Student: The target is the regulatory protein RecX from Bacteroidales: MMNERQPITLEAARIRMADICARSEQCEADIKQKLYKLGLTSSQTAETINFLKENKFIDNKRFARSFSRDKCRFSSWGKYKIQTALAAKRLRPDEIAEGLSAIDENDYHAALMRTAIAKARTLDLFGESGRDNRMRLYRHIMARGFEPSLASEAVKNILRDPSLTSKS

The starting minibinder is: MSLEERLQYAIDRVRDVKEDIRSFREMARSDFDKIEERLERILSAGGDEREELSREIQQYISSIASEGEDLRNRISLLKGLIKLVLSQ

Structure prediction before any mutation:
């Protein structure tokens, strides 16, 4: 078995991490993990993180904004689900708040209704099991991270306008 | 790390940003066409249709604005990478 790995220099680590950041938005915790996998010591990791932060290659508030917009638009996540994911990435409450505040209200409403309509189309909301299925719809919307009042309103809107769940 | 390797990182990210700019131009042109069409339809729309048109217009412009911010951030990060690569 050949063991050809060379220790990465701090200069090389800086350039590789800066390149990764320029390719796509990164949070501090994810960069720390990548540096650990490269074999850097805790001291080397802290030094590299400070360099990346000082030069704005990473910025958790900027990451939170990008992450929140993307999850809302492309994954139809509610704010509670986004918040949980950002907390798992070790962002601070003020950084999470900045991310959530970047979500466009109209985008959020669209994500809510996409979630609700897609699930509603799989359920018989009016038949013998309609009460149970309306509760299943509500729970599904909640599980995607949407607020209870919004989940309730989405269910009511679908019940009021059956054309929302009709095939077009 | 050799100069060639450092330069290749920057070259690759320049290529990415070039494609991002092309993609943004196409998306923005298409979305502004959709905005214009919907603004003209508001003149004859009433009630619920006008409300839905307004929501759609605001979504398109918000999307364009946020994509523009993301592109600006990518260019700013590219600037930093180029500076880092050339400083060695």

Every structure and binding outcome we discuss is a model's prediction rather than a measurement.

What happens with S62Y, L77F and Q88R?

Tutor: The binder's Ser62 hydrogen-bonds to target Asp104, Leu77 rests against target Ala22, Phe57 and Arg62, and Gln88 meets target Glu11. This variant is a large predicted loss, with no reliable placement on RecX. All the replacements are bigger, so crowding is plausible, but no single swap can be blamed.

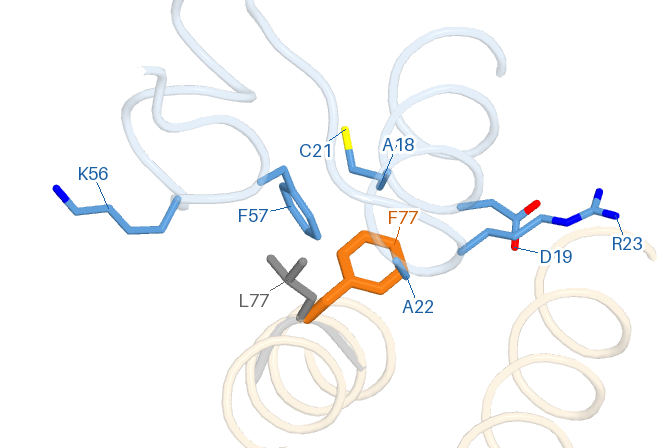
L77F overlaid on the parent's pose, with the old side chain gray, the new one orange, and target residues including Ala22 and Phe57 blue. Only one of the repeated predictions is pictured each time, with dashes for its possible hydrogen bonds; the text counts only contacts that most of the models share.

Student: Back on the starting design, what about M1N, R55F and G80R?

Tutor: The binder's Met1 lies on target Ala12, Ile15 and Arg16. Its Arg55 grazes target Asn106 and His109, and Gly80 grazes target Phe57. Computed binding falls sharply, and the complex becomes uncertain. Possibly a long arginine cannot fit where glycine stood.

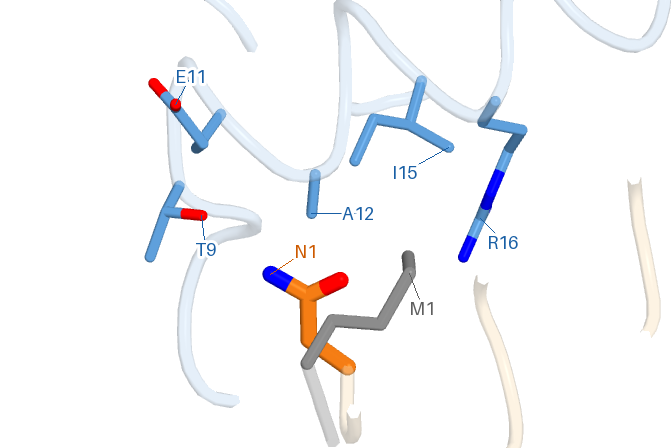
M1N beside target Ala12, Ile15 and Arg16.

Student: And Y9F, D70W and L81I?

Tutor: The binder's Tyr9 covers target Ile15 and Asp19, and Leu81 contacts target Ala18 and Asp19. Binder Asp70 sits near the target's own Asp70, a like charge. The result is a large predicted loss without a dependable pose. Any relief from repulsion may be outweighed by tryptophan's bulk or the other swaps.

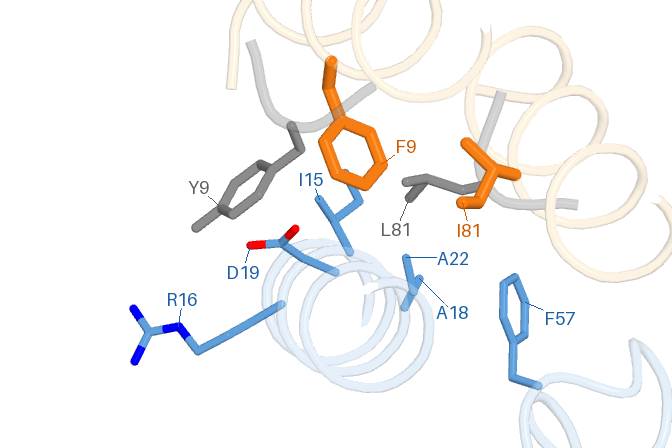
L81I and Y9F near target Ile15, Ala18 and Asp19.

Student: How do Q59V and L77I fare?

Tutor: The binder's Gln59 touches target Asn106 and hydrogen-bonds to target Asp107, while Leu77 sits on target Ala22, Phe57 and Arg62. Computed binding goes up, making this variant the parent. Ile77 keeps those neighbors and adds target Cys21. Val59 stays on Asn106, and binder Ser62 shifts its hydrogen bond from target Asp104 to Asp107. Binder Arg55 and Gln58 also settle against target His109 and Asn106, respectively. Isoleucine's branching may suit this largely nonpolar patch, though either swap could drive the gain.

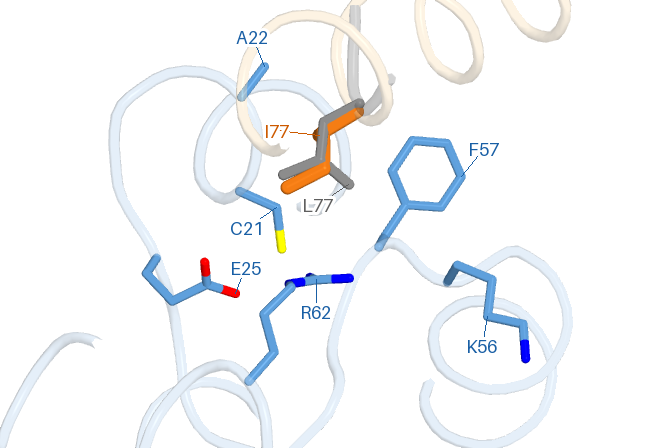
L77I among target Cys21, Ala22, Phe57 and Arg62.

Student: What do S66R, E67L and E69W do to that parent?

Tutor: On the binder, Ser66 touches target Arg69, Glu67 brushes target Phe74, and Glu69 forms salt bridges with target Arg65 and Arg69. Computed binding drops steeply, leaving no trustworthy pose. Removing acids and adding arginine probably suits this positively charged stretch of RecX poorly.

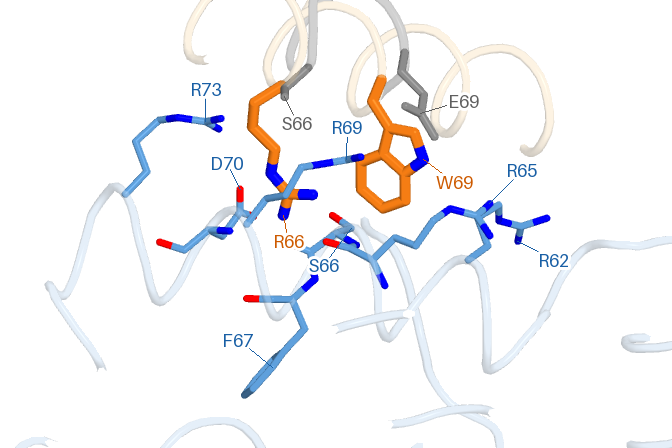
S66R and E69W overlaid on the parent's pose, near target Arg65, Arg69 and Arg73.

Student: Suppose the swaps are Y9W, R55N and I77V.

Tutor: The binder's Tyr9 lies over target Ile15 and Asp19, Arg55 against target Asn106 and His109, and Ile77 in the patch around target Cys21 and Phe57. A large predicted loss follows, and the binder's position is unresolved. Valine may underfill that patch, or tryptophan may crowd its neighbors.

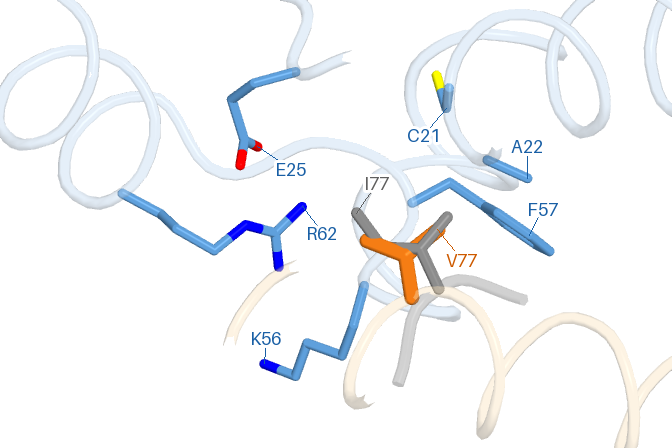
I77V facing target Cys21, Ala22 and Phe57.

Student: What about I77S with L84M?

Tutor: The binder's Ile77 occupies that same patch, and Leu84 nestles against target Ile15 and Phe51. Computed binding goes far down, with no convincing complex. Small, polar serine likely gives up hydrophobic packing, although methionine's share is unknown.

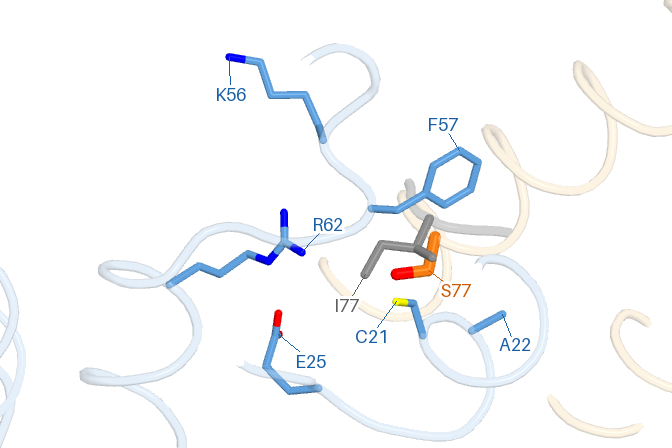
I77S overlaid on the parent's pose, by target Cys21, Ala22 and Phe57.

Student: And R55Y, R74Y and L84R?

Tutor: The binder's Arg55 leans on target Asn106 and His109, Arg74 hydrogen-bonds to the backbone of target Ala22 and Arg23, and Leu84 contacts target Ile15 and Phe51. The predicted loss is large, and no pose is reliable. Tyrosine may not reproduce those backbone bonds, and Arg84 would bring charge to an oily surface.

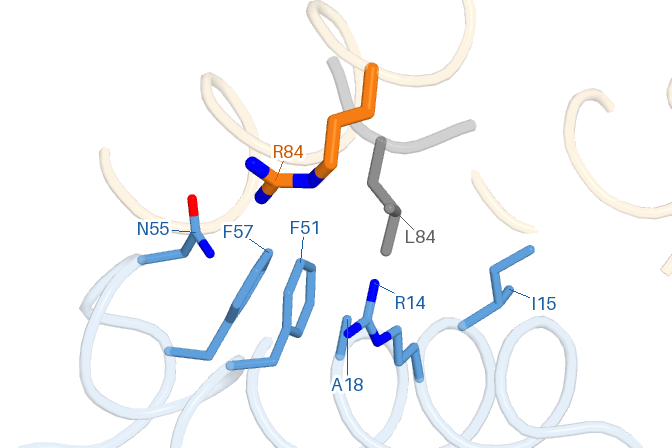
L84R overlaid on the parent's pose, near target Ile15 and Phe51.

Student: Where do Q58M, E67V and R74W lead?

Tutor: The binder's Gln58 hydrogen-bonds to target Asn106, Glu67 skims target Phe74, and Arg74 holds the backbone of target Ala22 and Arg23. They lead to a large predicted loss and an uncertain placement. Losing Arg74 is again a suspect, since arginine donates hydrogen bonds well, but it never changes alone.

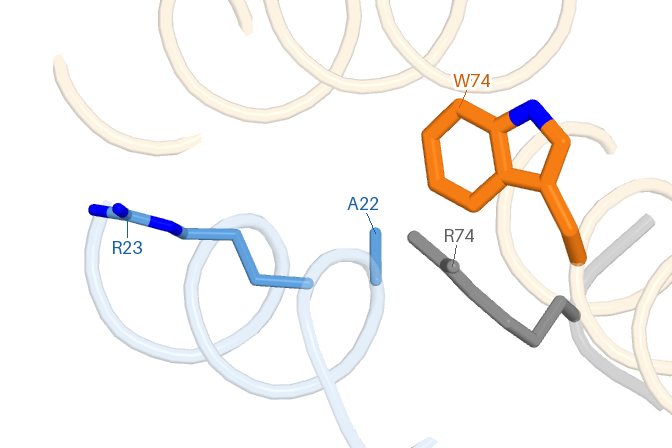
R74W overlaid on the parent's pose, beside target Ala22 and Arg23.

Student: How about E69R and L81F?

Tutor: The binder's Glu69 pairs with target Arg65 and Arg69, and Leu81 rests on target Ala18 and Asp19. Computed binding goes down. The new arginine faces target Arg69, replacing attraction with likely repulsion. Binder Phe81 additionally reaches target Ala22, but Ile77 loses target Cys21 and Arg55 loses target Asn106. Charge reversal seems the simplest explanation, though the ring may also disturb packing.

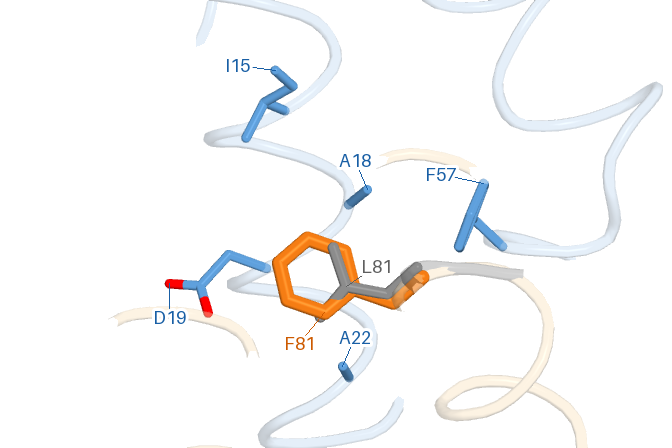
L81F against target Ala18, Asp19 and Ala22.

Student: What comes of D16E, R55H and S66Y?

Tutor: The binder's Asp16 only brushes target Arg23, Arg55 contacts target Asn106 and His109, and Ser66 touches target Arg69. Computed binding declines steeply. Glu16 remains marginal, His55 hydrogen-bonds to Asn106 but leaves His109, and Tyr66 still touches Arg69. Elsewhere, binder Arg74 loses its bond to the target's Arg23 backbone, and Ile77 loses target Arg62. Perhaps tyrosine's bulk nudges the helix out of position.

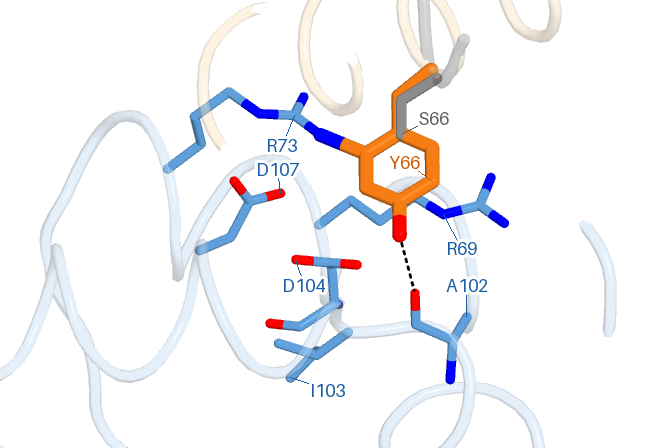
S66Y near target Arg69, Arg73 and Asp107.

Student: And M1Y, N73E and L81Q?

Tutor: The binder's Met1 contacts target Ala12 and Ile15, Asn73 target Arg62, and Leu81 target Ala18 and Asp19. This gives a large predicted loss, with no credible pose. Glutamate near arginine sounds attractive, but polar Gln81 may weaken packing against alanine. The swaps cannot be judged separately.

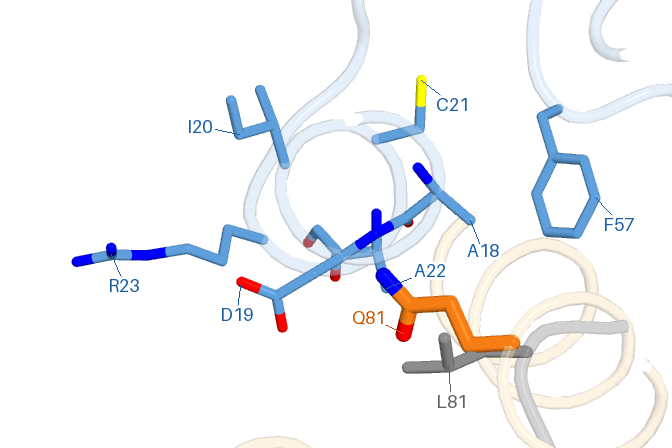
L81Q overlaid on the parent's pose, near target Ala18 and Asp19.

Student: What happens with Y9L, Q58G and S63A?

Tutor: The binder's Tyr9 covers target Ile15 and Asp19, Gln58 hydrogen-bonds to target Asn106, and Ser63 grazes target Arg73. It is a predicted gain, and this variant becomes the parent, retaining Val59 and Ile77. Leu9 keeps only Asp19, while Gly58 and Ala63 just skim Asn106 and Arg73. Binder Met1 leaves target Ala12 and Ile15, and Arg55 leaves Asn106. These thinner contacts don't explain the gain. Smaller side chains might let the helices sit more comfortably.

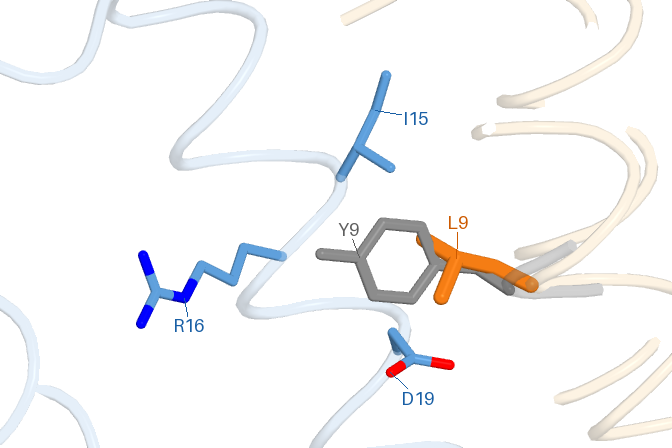
Y9L beside target Ile15, Arg16 and Asp19.

Student: From there, what about N73Q and Q88K?

Tutor: The binder's Asn73 meets target Arg62, and Gln88 lies against target Glu11 and Ile15. Computed binding goes down. Gln73 keeps Arg62, but Lys88 hardly reaches Glu11 despite their opposite charges. Binder Met1 picks up target Arg16, while Ile77 loses Arg62 and Glu69 loses its salt bridges to target Arg65 and Arg69. That indirect disruption may explain the loss.

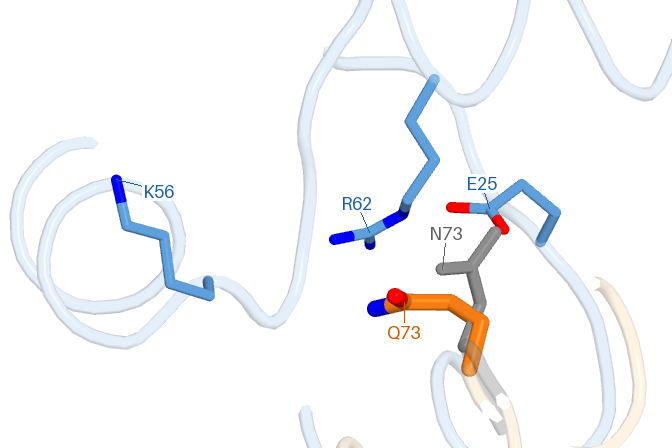
N73Q near target Glu25, Lys56 and Arg62.

Student: How do S66D, G80N and Q88S compare?

Tutor: The binder's Ser66 hydrogen-bonds to target Arg69, Gly80 grazes target Phe57, and Gln88 touches target Glu11 and Ile15. Computed binding is essentially unchanged, so the parent stays. Asp66 forms salt bridges with target Arg69 and Arg73 but approaches the like-charged target Asp107. Asn80 contacts Phe57 and hydrogen-bonds to the backbone of target Asn55. Ser88 only skims Glu11, and binder Leu81 loses target Asp19. The benefits and costs may cancel.

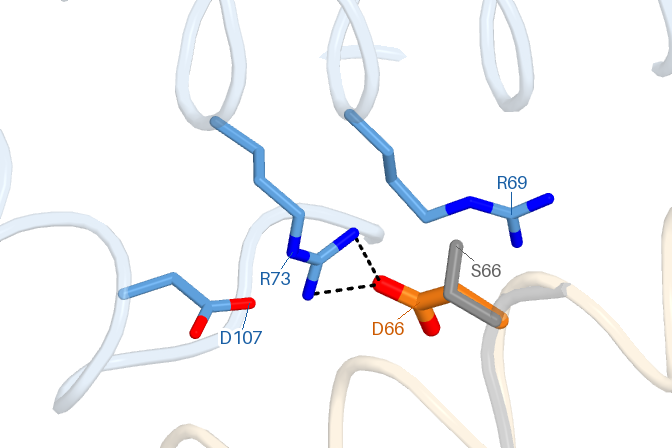
S66D among target Arg69, Arg73 and Asp107.

Student: And R13N with E69D?

Tutor: The binder's Arg13 forms a salt bridge with target Asp19 and lies along target Ala22 and the like-charged Arg23. Binder Glu69 pairs with target Arg65 and Arg69. The predicted loss is large. Asn13 keeps just a hydrogen bond to Asp19, and Asp69 scarcely reaches target Arg69. Binder Asp70 and Arg74 also lose bonds, to target Arg69 and the Arg23 backbone. New links from binder Asp16 to target Arg23 and binder Ser66 to target Arg73 evidently don't compensate. Both replacements are shorter, suggesting that reach matters alongside charge.

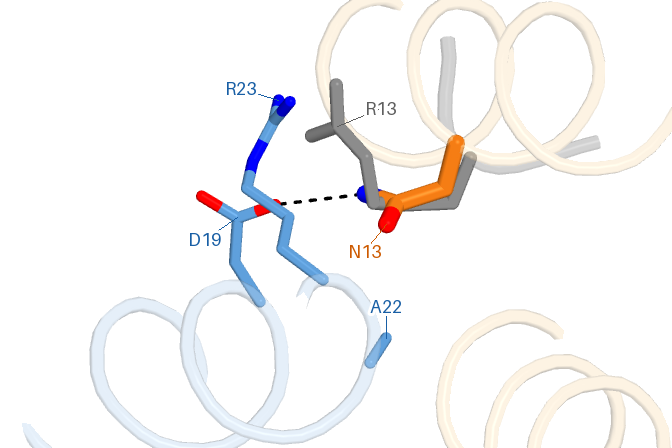
R13N facing target Asp19, Ala22 and Arg23.

Student: What do L9A, A63K and L84Q do?

Tutor: The binder's Leu9 rests on target Asp19, Ala63 brushes target Arg73, and Leu84 contacts target Ile15 and Phe51. Computed binding falls a long way. Ala9 nearly loses Asp19, Lys63 presses against Arg73, and Gln84 trades Ile15 for target Phe57. Binder Ser66 gains a hydrogen bond to Arg73. Weaker hydrophobic packing and lysine beside arginine are both plausible costs.

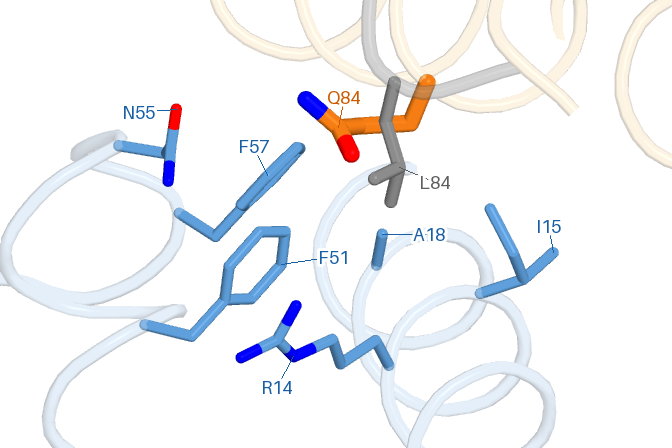
L84Q near target Ile15, Phe51 and Phe57.

Student: And L9Q with A63K?

Tutor: Again binder Leu9 starts on target Asp19, with Ala63 at the edge of target Arg73. There is a large predicted loss, even with Leu84 intact. Gln9 still touches Asp19, Lys63 lies against Arg73, and binder Ser66 adds contacts with target Arg69 and Arg73. Lysine's positive charge is a shared suspect, but both variants also remove Leu9, so the cause stays open.

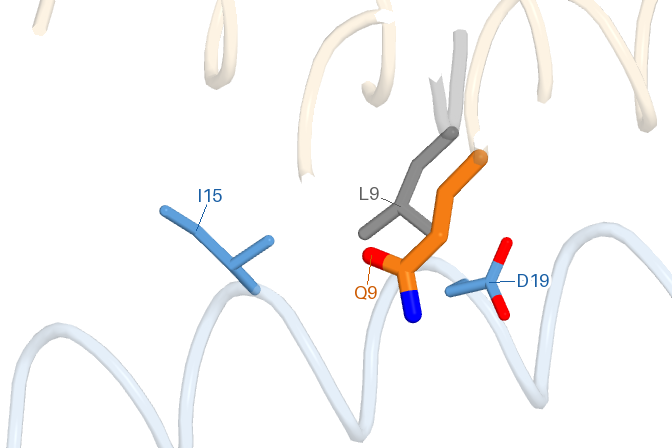
L9Q beside target Ile15 and Asp19.

Student: Which design is best overall, and what does RecX want from a binder?

Tutor: The best carries Y9L, Q58G, Q59V, S63A and L77I, a large predicted gain over the start with a confidently modelled interface: MSLEERLQLAIDRVRDVKEDIRSFREMARSDFDKIEERLERILSAGGDEREELSREIGVYISAIASEGEDLRNRISILKGLIKLVLSQ

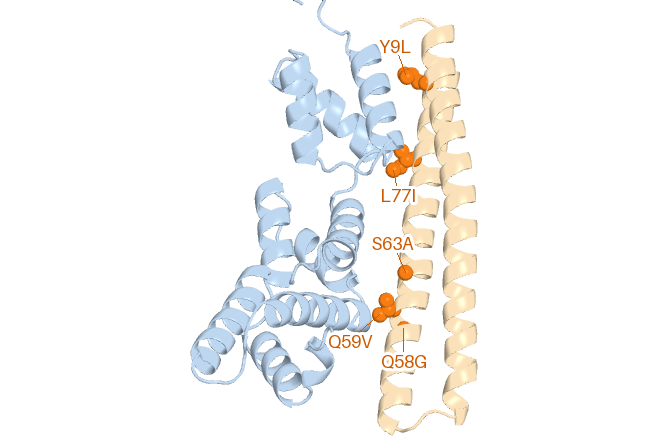
The final complex, with the target pale blue, the binder pale orange, and side chains that differ from the start as orange spheres.

Tutor: The predictions favor medium-sized hydrophobic side chains along the binder's second helix: Ile77 against target Cys21, Ala22 and Phe57, Leu81 against target Ala18, and Leu84 against target Ile15 and Phe51. Leu9, on the first helix, rests on target Asp19.

They also favor charged residues with enough reach: binder Glu69 for target Arg65 and Arg69, Arg13 for target Asp19, and Arg74 for the target's Arg23 backbone. Compact residues suit the rest, with binder Val59 on target Asn106, Ser62 bonding to target Asp107, and Ala63 and Ser66 beside the target's arginines, where Asp66 also appears tolerated.

They disfavor positive charge at binder positions 63, 66 and 69, polar replacements for the hydrophobic residues, shortened salt-bridge partners and added aromatic bulk. Because swaps always come in groups, these preferences are inferences, and extra contacts alone don't guarantee a predicted gain.